Side-chain changes in a nanobody against an alpha-D-phosphohexomutase C-terminal domain-containing protein

The target is an alpha-D-phosphohexomutase C-terminal domain-containing protein from Eubacteriales.

Target sequence: MTEVILEKKQPLSKLAEPVHIYPQVLENIRVKDKRAAREDADAQNAICQVEQKLGKEGRILVRESGTEPVMRVMVETVDPAICREYVDQVISIIIAKGHPEVL

Starting nanobody, numbered sequentially along the chain: QVQLQESGGGLVQAGGSLRLSCAASERTFIRILDGWFRQGPGKEREFAAAIFERTGFTYYADSVKGRFTISRDNDKNTVYLQMNSLKPDDTAVYYCAAVVKRKGYSYSYTHFDLYWGQGTQVTVSS

All structures and outcomes here were predicted by computer, and none was measured in the lab.

The first variant, Y59R, ranked lower than the starting design. Tyr59, in the binder's CDR2, had rested against the target's Asn45, Ala46, Gln49 and Ile93. Arginine hydrogen-bonded to the backbone of target Asp42 and Asn45 but let go of Ile93, and binder Phe52 lost that residue too. The new bonds apparently did not make up for putting a charge in a partly hydrophobic site.

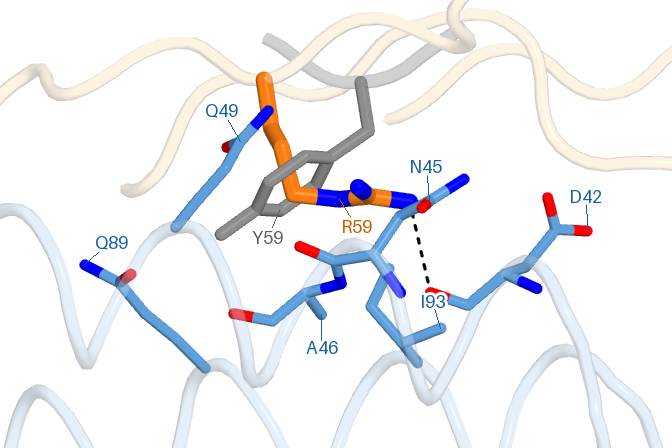
Y59R near target Asp42, Asn45, Ala46, Gln49 and Ile93, with the old side chain gray, the new one orange and target residues blue. Only one of the repeated predictions is pictured each time, with dashes for its possible hydrogen bonds; the text follows the consensus of the predictions, so the two can differ.

R102D + S108R was a far poorer predicted binder than the starting design. Neither CDR3 position had touched the target steadily. Asp102 still did not, while Arg108 formed a salt bridge with target Glu68 and a backbone hydrogen bond to Asn28. The pose shifted, and the binder's Ile32, Leu33 and Phe47 lost their contacts with target Ser92, Ile93 and Asp42, respectively. Giving up that packing may explain the drop, though neither change can be blamed alone.

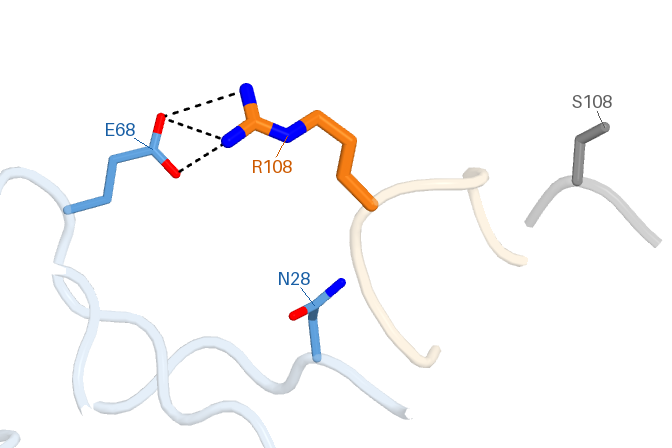
S108R with target Asn28 and Glu68, the old binder laid onto the new pose.

R102F also ranked below the starting design. Neither side chain made steady contact, yet the pose moved again, separating binder Ile32 from target Ser92 and binder Phe112 from target Asp88. Arg102 may help shape CDR3, but its own contacts offer no explanation.

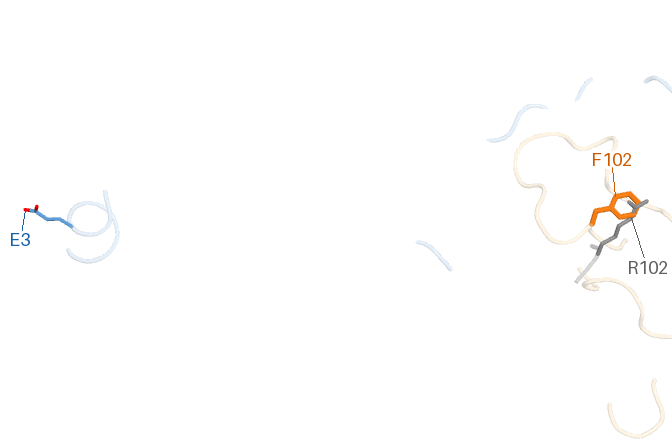
R102F with target Glu3.

Y59F ranked higher than the starting design and became the running best. Without the hydroxyl, the ring kept the target's Asn45, Ala46 and Ile93 and dropped Gln49. Together with the arginine result, this suggested that the site prefers a nonpolar side chain that reaches Ile93.

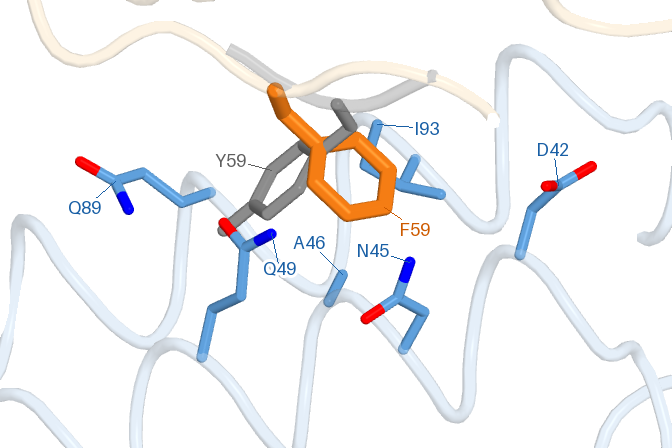
Y59F among target Asn45, Ala46, Gln49 and Ile93.

Adding F112Y gave a better predicted binder, which took over as the running best. Phe112 in CDR3 had lain against the target's Asp88, Ile91 and Ile95. Tyrosine kept all of that and added a hydrogen bond to Asp88. A hydroxyl probably helped here because a carboxylate was placed to accept it, right beside the hydrophobic surface covered by the ring.

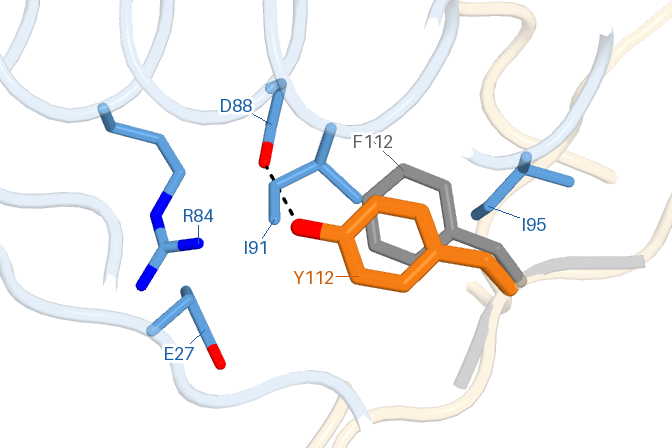
F112Y beside target Asp88, Ile91 and Ile95.

F57I was far inferior to the running best by the score. The CDR2 phenylalanine had touched the target's Lys53 and Tyr86, whereas isoleucine reached only Lys53. The neighboring binder residue, Thr58, also lost its backbone hydrogen bond to target Gln49. Isoleucine branches close to the main chain and may have disturbed this stretch of CDR2.

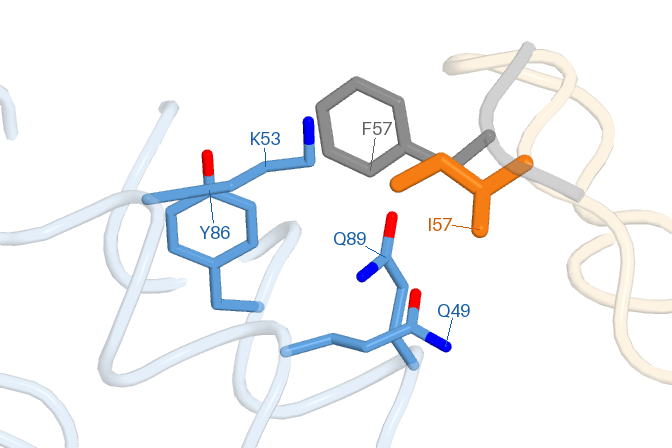
F57I with target Gln49, Lys53 and Tyr86.

F59M + Y112R ranked higher, and both changes were carried forward in a new running best. Met59, flexible and nonpolar, touched the same target residues that Phe59 had in the running best: Asp42, Asn45, Ala46 and Ile93. Arg112 made no steady contact, but the binder's Tyr109 took over the hydrogen bond to target Asp88 and lay against Ile91 and Ile95. Binder Phe37 gained target Lys97 and binder Thr55 gained Tyr86, while binder Thr110 lost a hydrogen bond to Glu27. CDR3 seems to have rearranged to put another tyrosine on the same patch, although the gain cannot be assigned to either change.

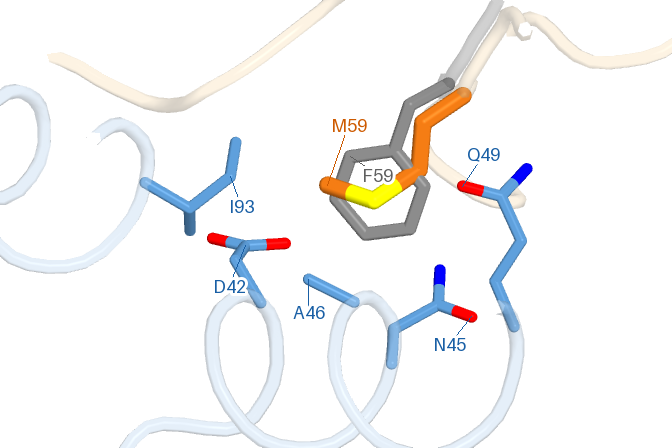
F59M among target Asp42, Asn45, Ala46 and Ile93.

T110S + L114A ranked level with the running best and was not kept. In CDR3, serine only grazed the target's Ile95 and Pro100, as threonine had. Leu114 had sat against target Ile95 and Ala96, while alanine merely brushed Ile95. The leucine's packing therefore looked dispensable, at least in this pairing.

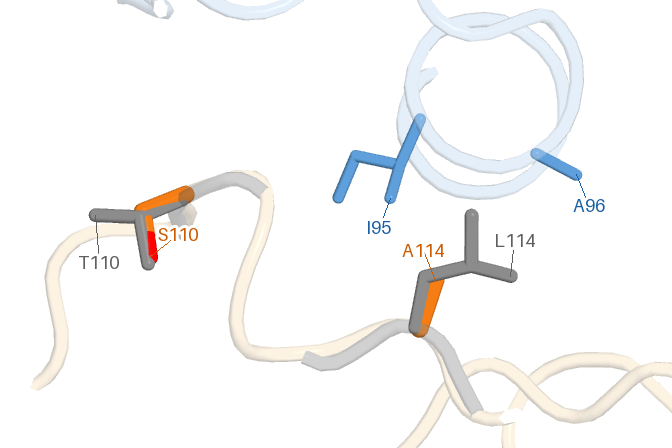
L114A and T110S with target Ile95 and Ala96.

I32Y + T55M made a poorer predicted binder than the running best. In CDR1, Tyr32 kept target Asp88 but lost the contact that isoleucine had made with Ser92. In CDR2, Thr55 had hydrogen-bonded to target Gln89 and leaned on Tyr86, whereas methionine lost the bond and only skimmed Glu85 and Tyr86. The salt bridge from binder Lys101 to target Asp88 also went. Either the bulky ring or the missing polar group could have been responsible.

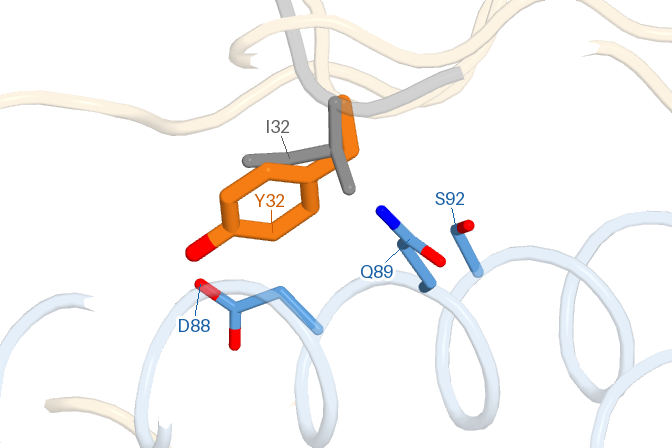
I32Y near target Asp88, Gln89 and Ser92.

I32V + F57L left the ranking about where it was, so the running best stood. Valine preserved the isoleucine's contacts with target Asp88 and Ser92. Leucine held target Gln49 and Lys53 but lost Tyr86. Since Ile57 had also lacked Tyr86, that loss alone is unlikely to explain its large drop. Leucine branches farther out and left binder Thr58's backbone bond intact, which may be the difference, though the two were tried in different backgrounds.

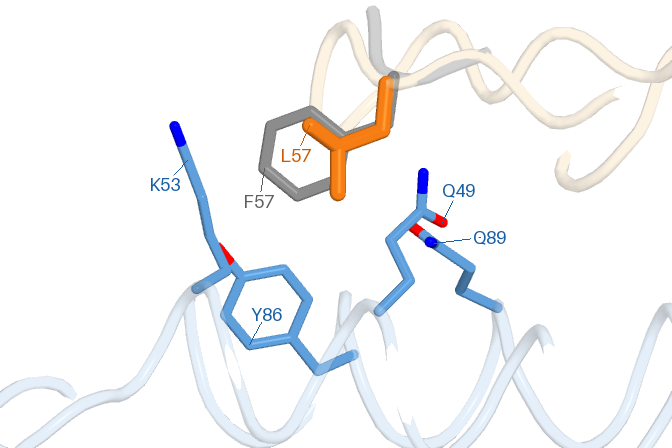
F57L with target Gln49, Lys53 and Tyr86.

R54A + Y109T was comparable to the running best by the score and was set aside. Ala54 in CDR2 still touched target Glu85, and the arginine's salt bridge to it in the starting design was already absent from the running best. Thr109 left the patch of target Asp88, Ile91 and Ile95 and just brushed Leu103. The binder's Tyr107 moved in to hydrogen-bond with Asp88, which probably cushioned the loss. Binder His111 came away from target Glu101 and Val102 with no evident net cost.

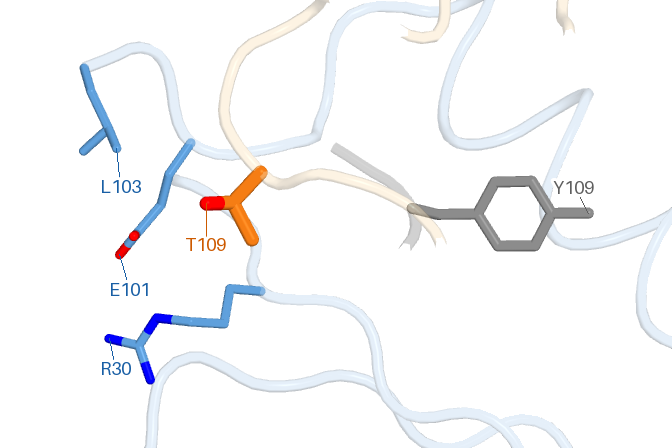
Y109T near target Arg30, Glu101 and Leu103, the old binder laid onto the new pose.

L33M + Y109H likewise ranked alongside the running best without replacing it. Met33 in CDR1 kept target Ser92 but gave up the leucine's contact with Ile93. His109 left the tyrosine's site and made only a glancing contact with target Leu103. Again binder Tyr107 stepped in, bonding to Asp88 and this time also reaching Ile91.

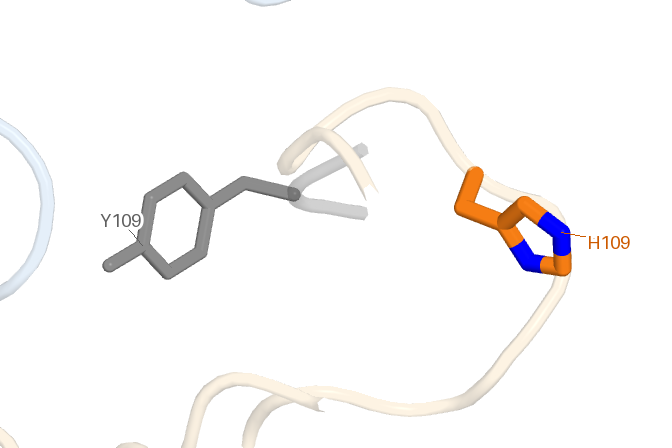
Y109H, the old binder laid onto the new pose, with no target residue close enough to draw.

Y109R ranked neither higher nor lower, and the running best kept its tyrosine. Arginine lay against the target's Arg30 and Leu103, despite the like charge of the former, and binder Tyr107 once more supplied the hydrogen bond to Asp88. This single change supported the idea that the site wants a tyrosine but can accept it from different points in CDR3.

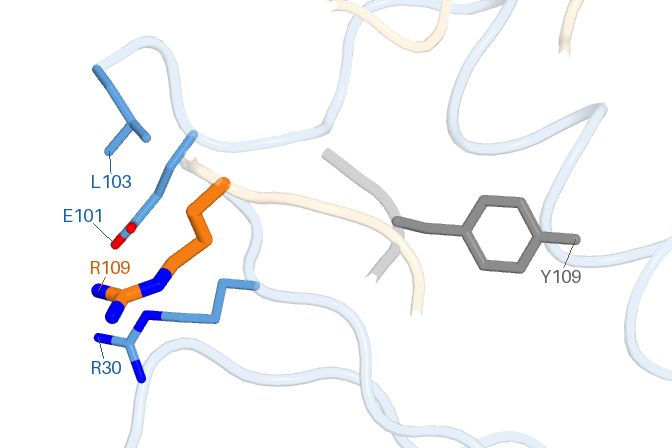
Y109R near target Arg30, Glu101 and Leu103, the old binder laid onto the new pose.

With T58S, predicted binding was essentially unchanged, and the change was dropped. This CDR2 residue hydrogen-bonded to target Gln49 through its backbone both before and after, so the threonine's methyl group presumably contributed little.

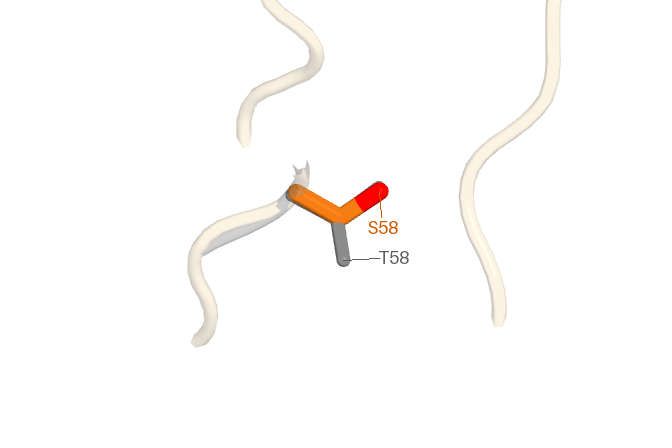
T58S, with no target residue close enough to draw.

S106R made no real difference to the ranking and was not adopted. Neither serine nor arginine at this CDR3 position held a steady contact, so the added charge apparently found no partner on the target.

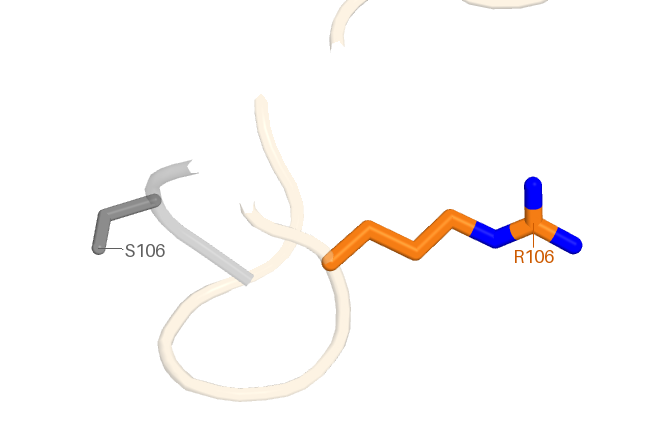
S106R, the old binder laid onto the new pose, with no target residue close enough to draw.

T55N was an equivalent predicted binder, leaving the running best in place. Asparagine kept the hydrogen bond to target Gln89 and added one to Glu85, but lost the threonine's contact with Tyr86, while binder Phe57 slipped off target Gln49. The trade seems to have been even. A small polar residue that reaches Gln89 would fit both this result and the earlier one with methionine.

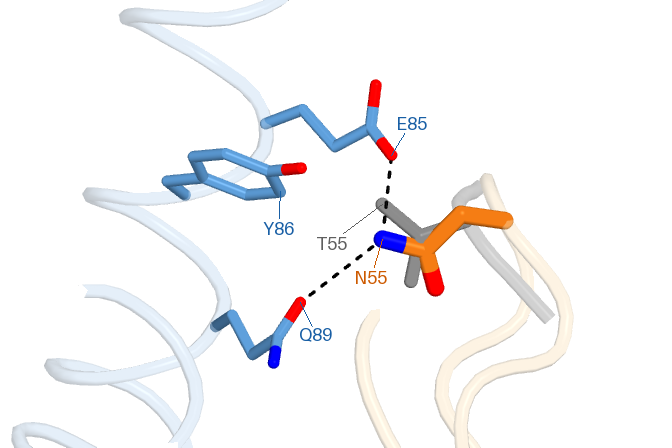
T55N with target Glu85, Tyr86 and Gln89.

F52Y + L114H ranked far lower than the running best. Phe52 in CDR2 had covered the target's Gln89 and Ile93, but tyrosine retained only Gln89, and binder Ile32 lost target Ser92. His114 kept the leucine's contacts with target Ile95 and Ala96 and added a hydrogen bond to the Ile95 backbone. Both changes brought polar groups to largely hydrophobic surface, a plausible cost that could not be divided between them.

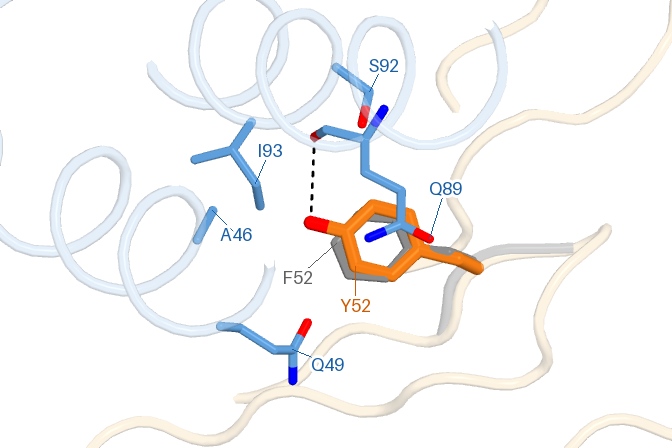
F52Y near target Gln89, Ser92 and Ile93.

F52I was inferior to the running best by the score. Isoleucine still touched target Gln89 and Ile93, but the surrounding contacts changed. The binder's framework residues Phe37 and Phe47 lost target Lys97 and Asp42, respectively, and binder Phe57 exchanged Lys53 for Ile93. The flat, nonpolar ring at position 52 may help seat its neighbors.

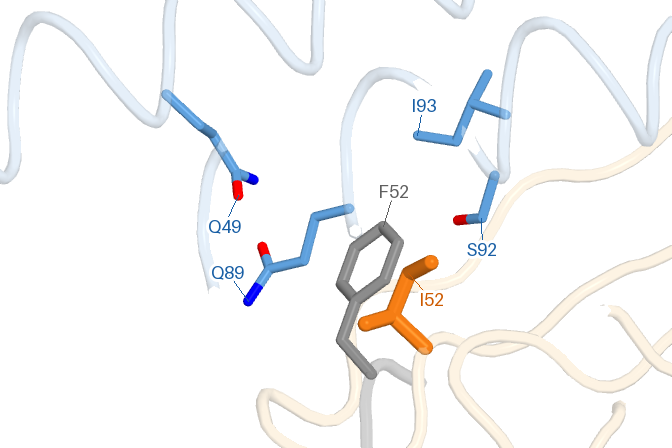
F52I near target Gln89, Ser92 and Ile93.

L114F ranked lower than the running best as well. Phenylalanine touched target Ile95 and Ala96 just as leucine had, so the contacts do not explain the decline. With alanine tolerated and histidine part of a much poorer variant, a ring may simply fit badly here.

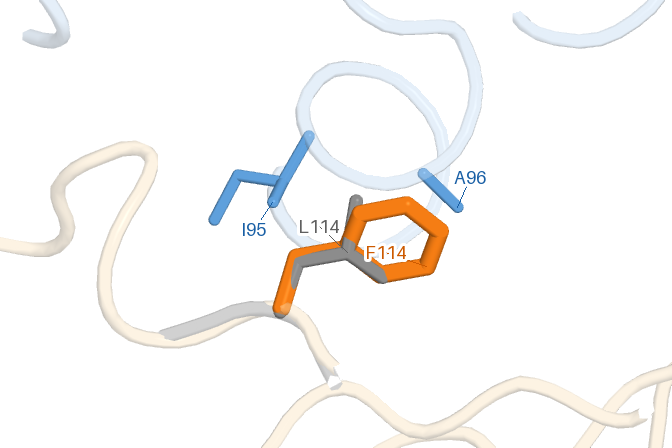
L114F beside target Ile95 and Ala96.

The best design overall came from the F59M + Y112R variant and differed from the start by Y59M + F112R. It ranked far higher than the starting design, and its interface was predicted with confidence.

Final sequence: QVQLQESGGGLVQAGGSLRLSCAASERTFIRILDGWFRQGPGKEREFAAAIFERTGFTMYADSVKGRFTISRDNDKNTVYLQMNSLKPDDTAVYYCAAVVKRKGYSYSYTHRDLYWGQGTQVTVSS

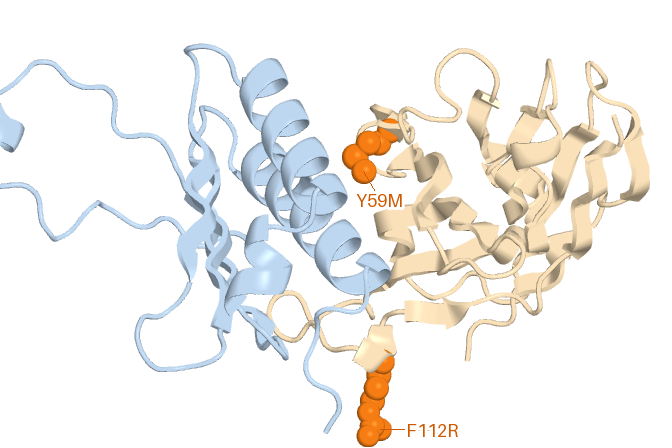
The final complex, with the target pale blue, the binder pale orange and the side chains that differ from the start as orange spheres.

The predictions favor a binder that covers the target's helical surface around Ile91, Ser92, Ile93, Ile95 and Ala96 with nonpolar side chains. On the binder, that means phenylalanine at 52, methionine or phenylalanine at 59, and aliphatic residues at 32 and 33, with framework Phe37 and Phe47 alongside. Position 57 suits phenylalanine and appears to accept leucine, with the backbone of residue 58 bonded to target Gln49. The favored polar contacts are a small hydrogen-bonding residue at 55 for target Gln89 and a CDR3 tyrosine for target Asp88, ideally with its ring over Ile91 and Ile95. Binder Lys101 also pairs with Asp88, though it was never changed.

The predictions argue against arginine at binder position 59, isoleucine at 52 or 57, phenylalanine at 114, and replacing Arg102. Tyrosine at 32 or 52, methionine at 55, arginine at 108 and histidine at 114 are suspect, but appeared only in paired changes. Above all, the predictions disfavor new polar contacts gained at the expense of packing around target Ser92 and Ile93.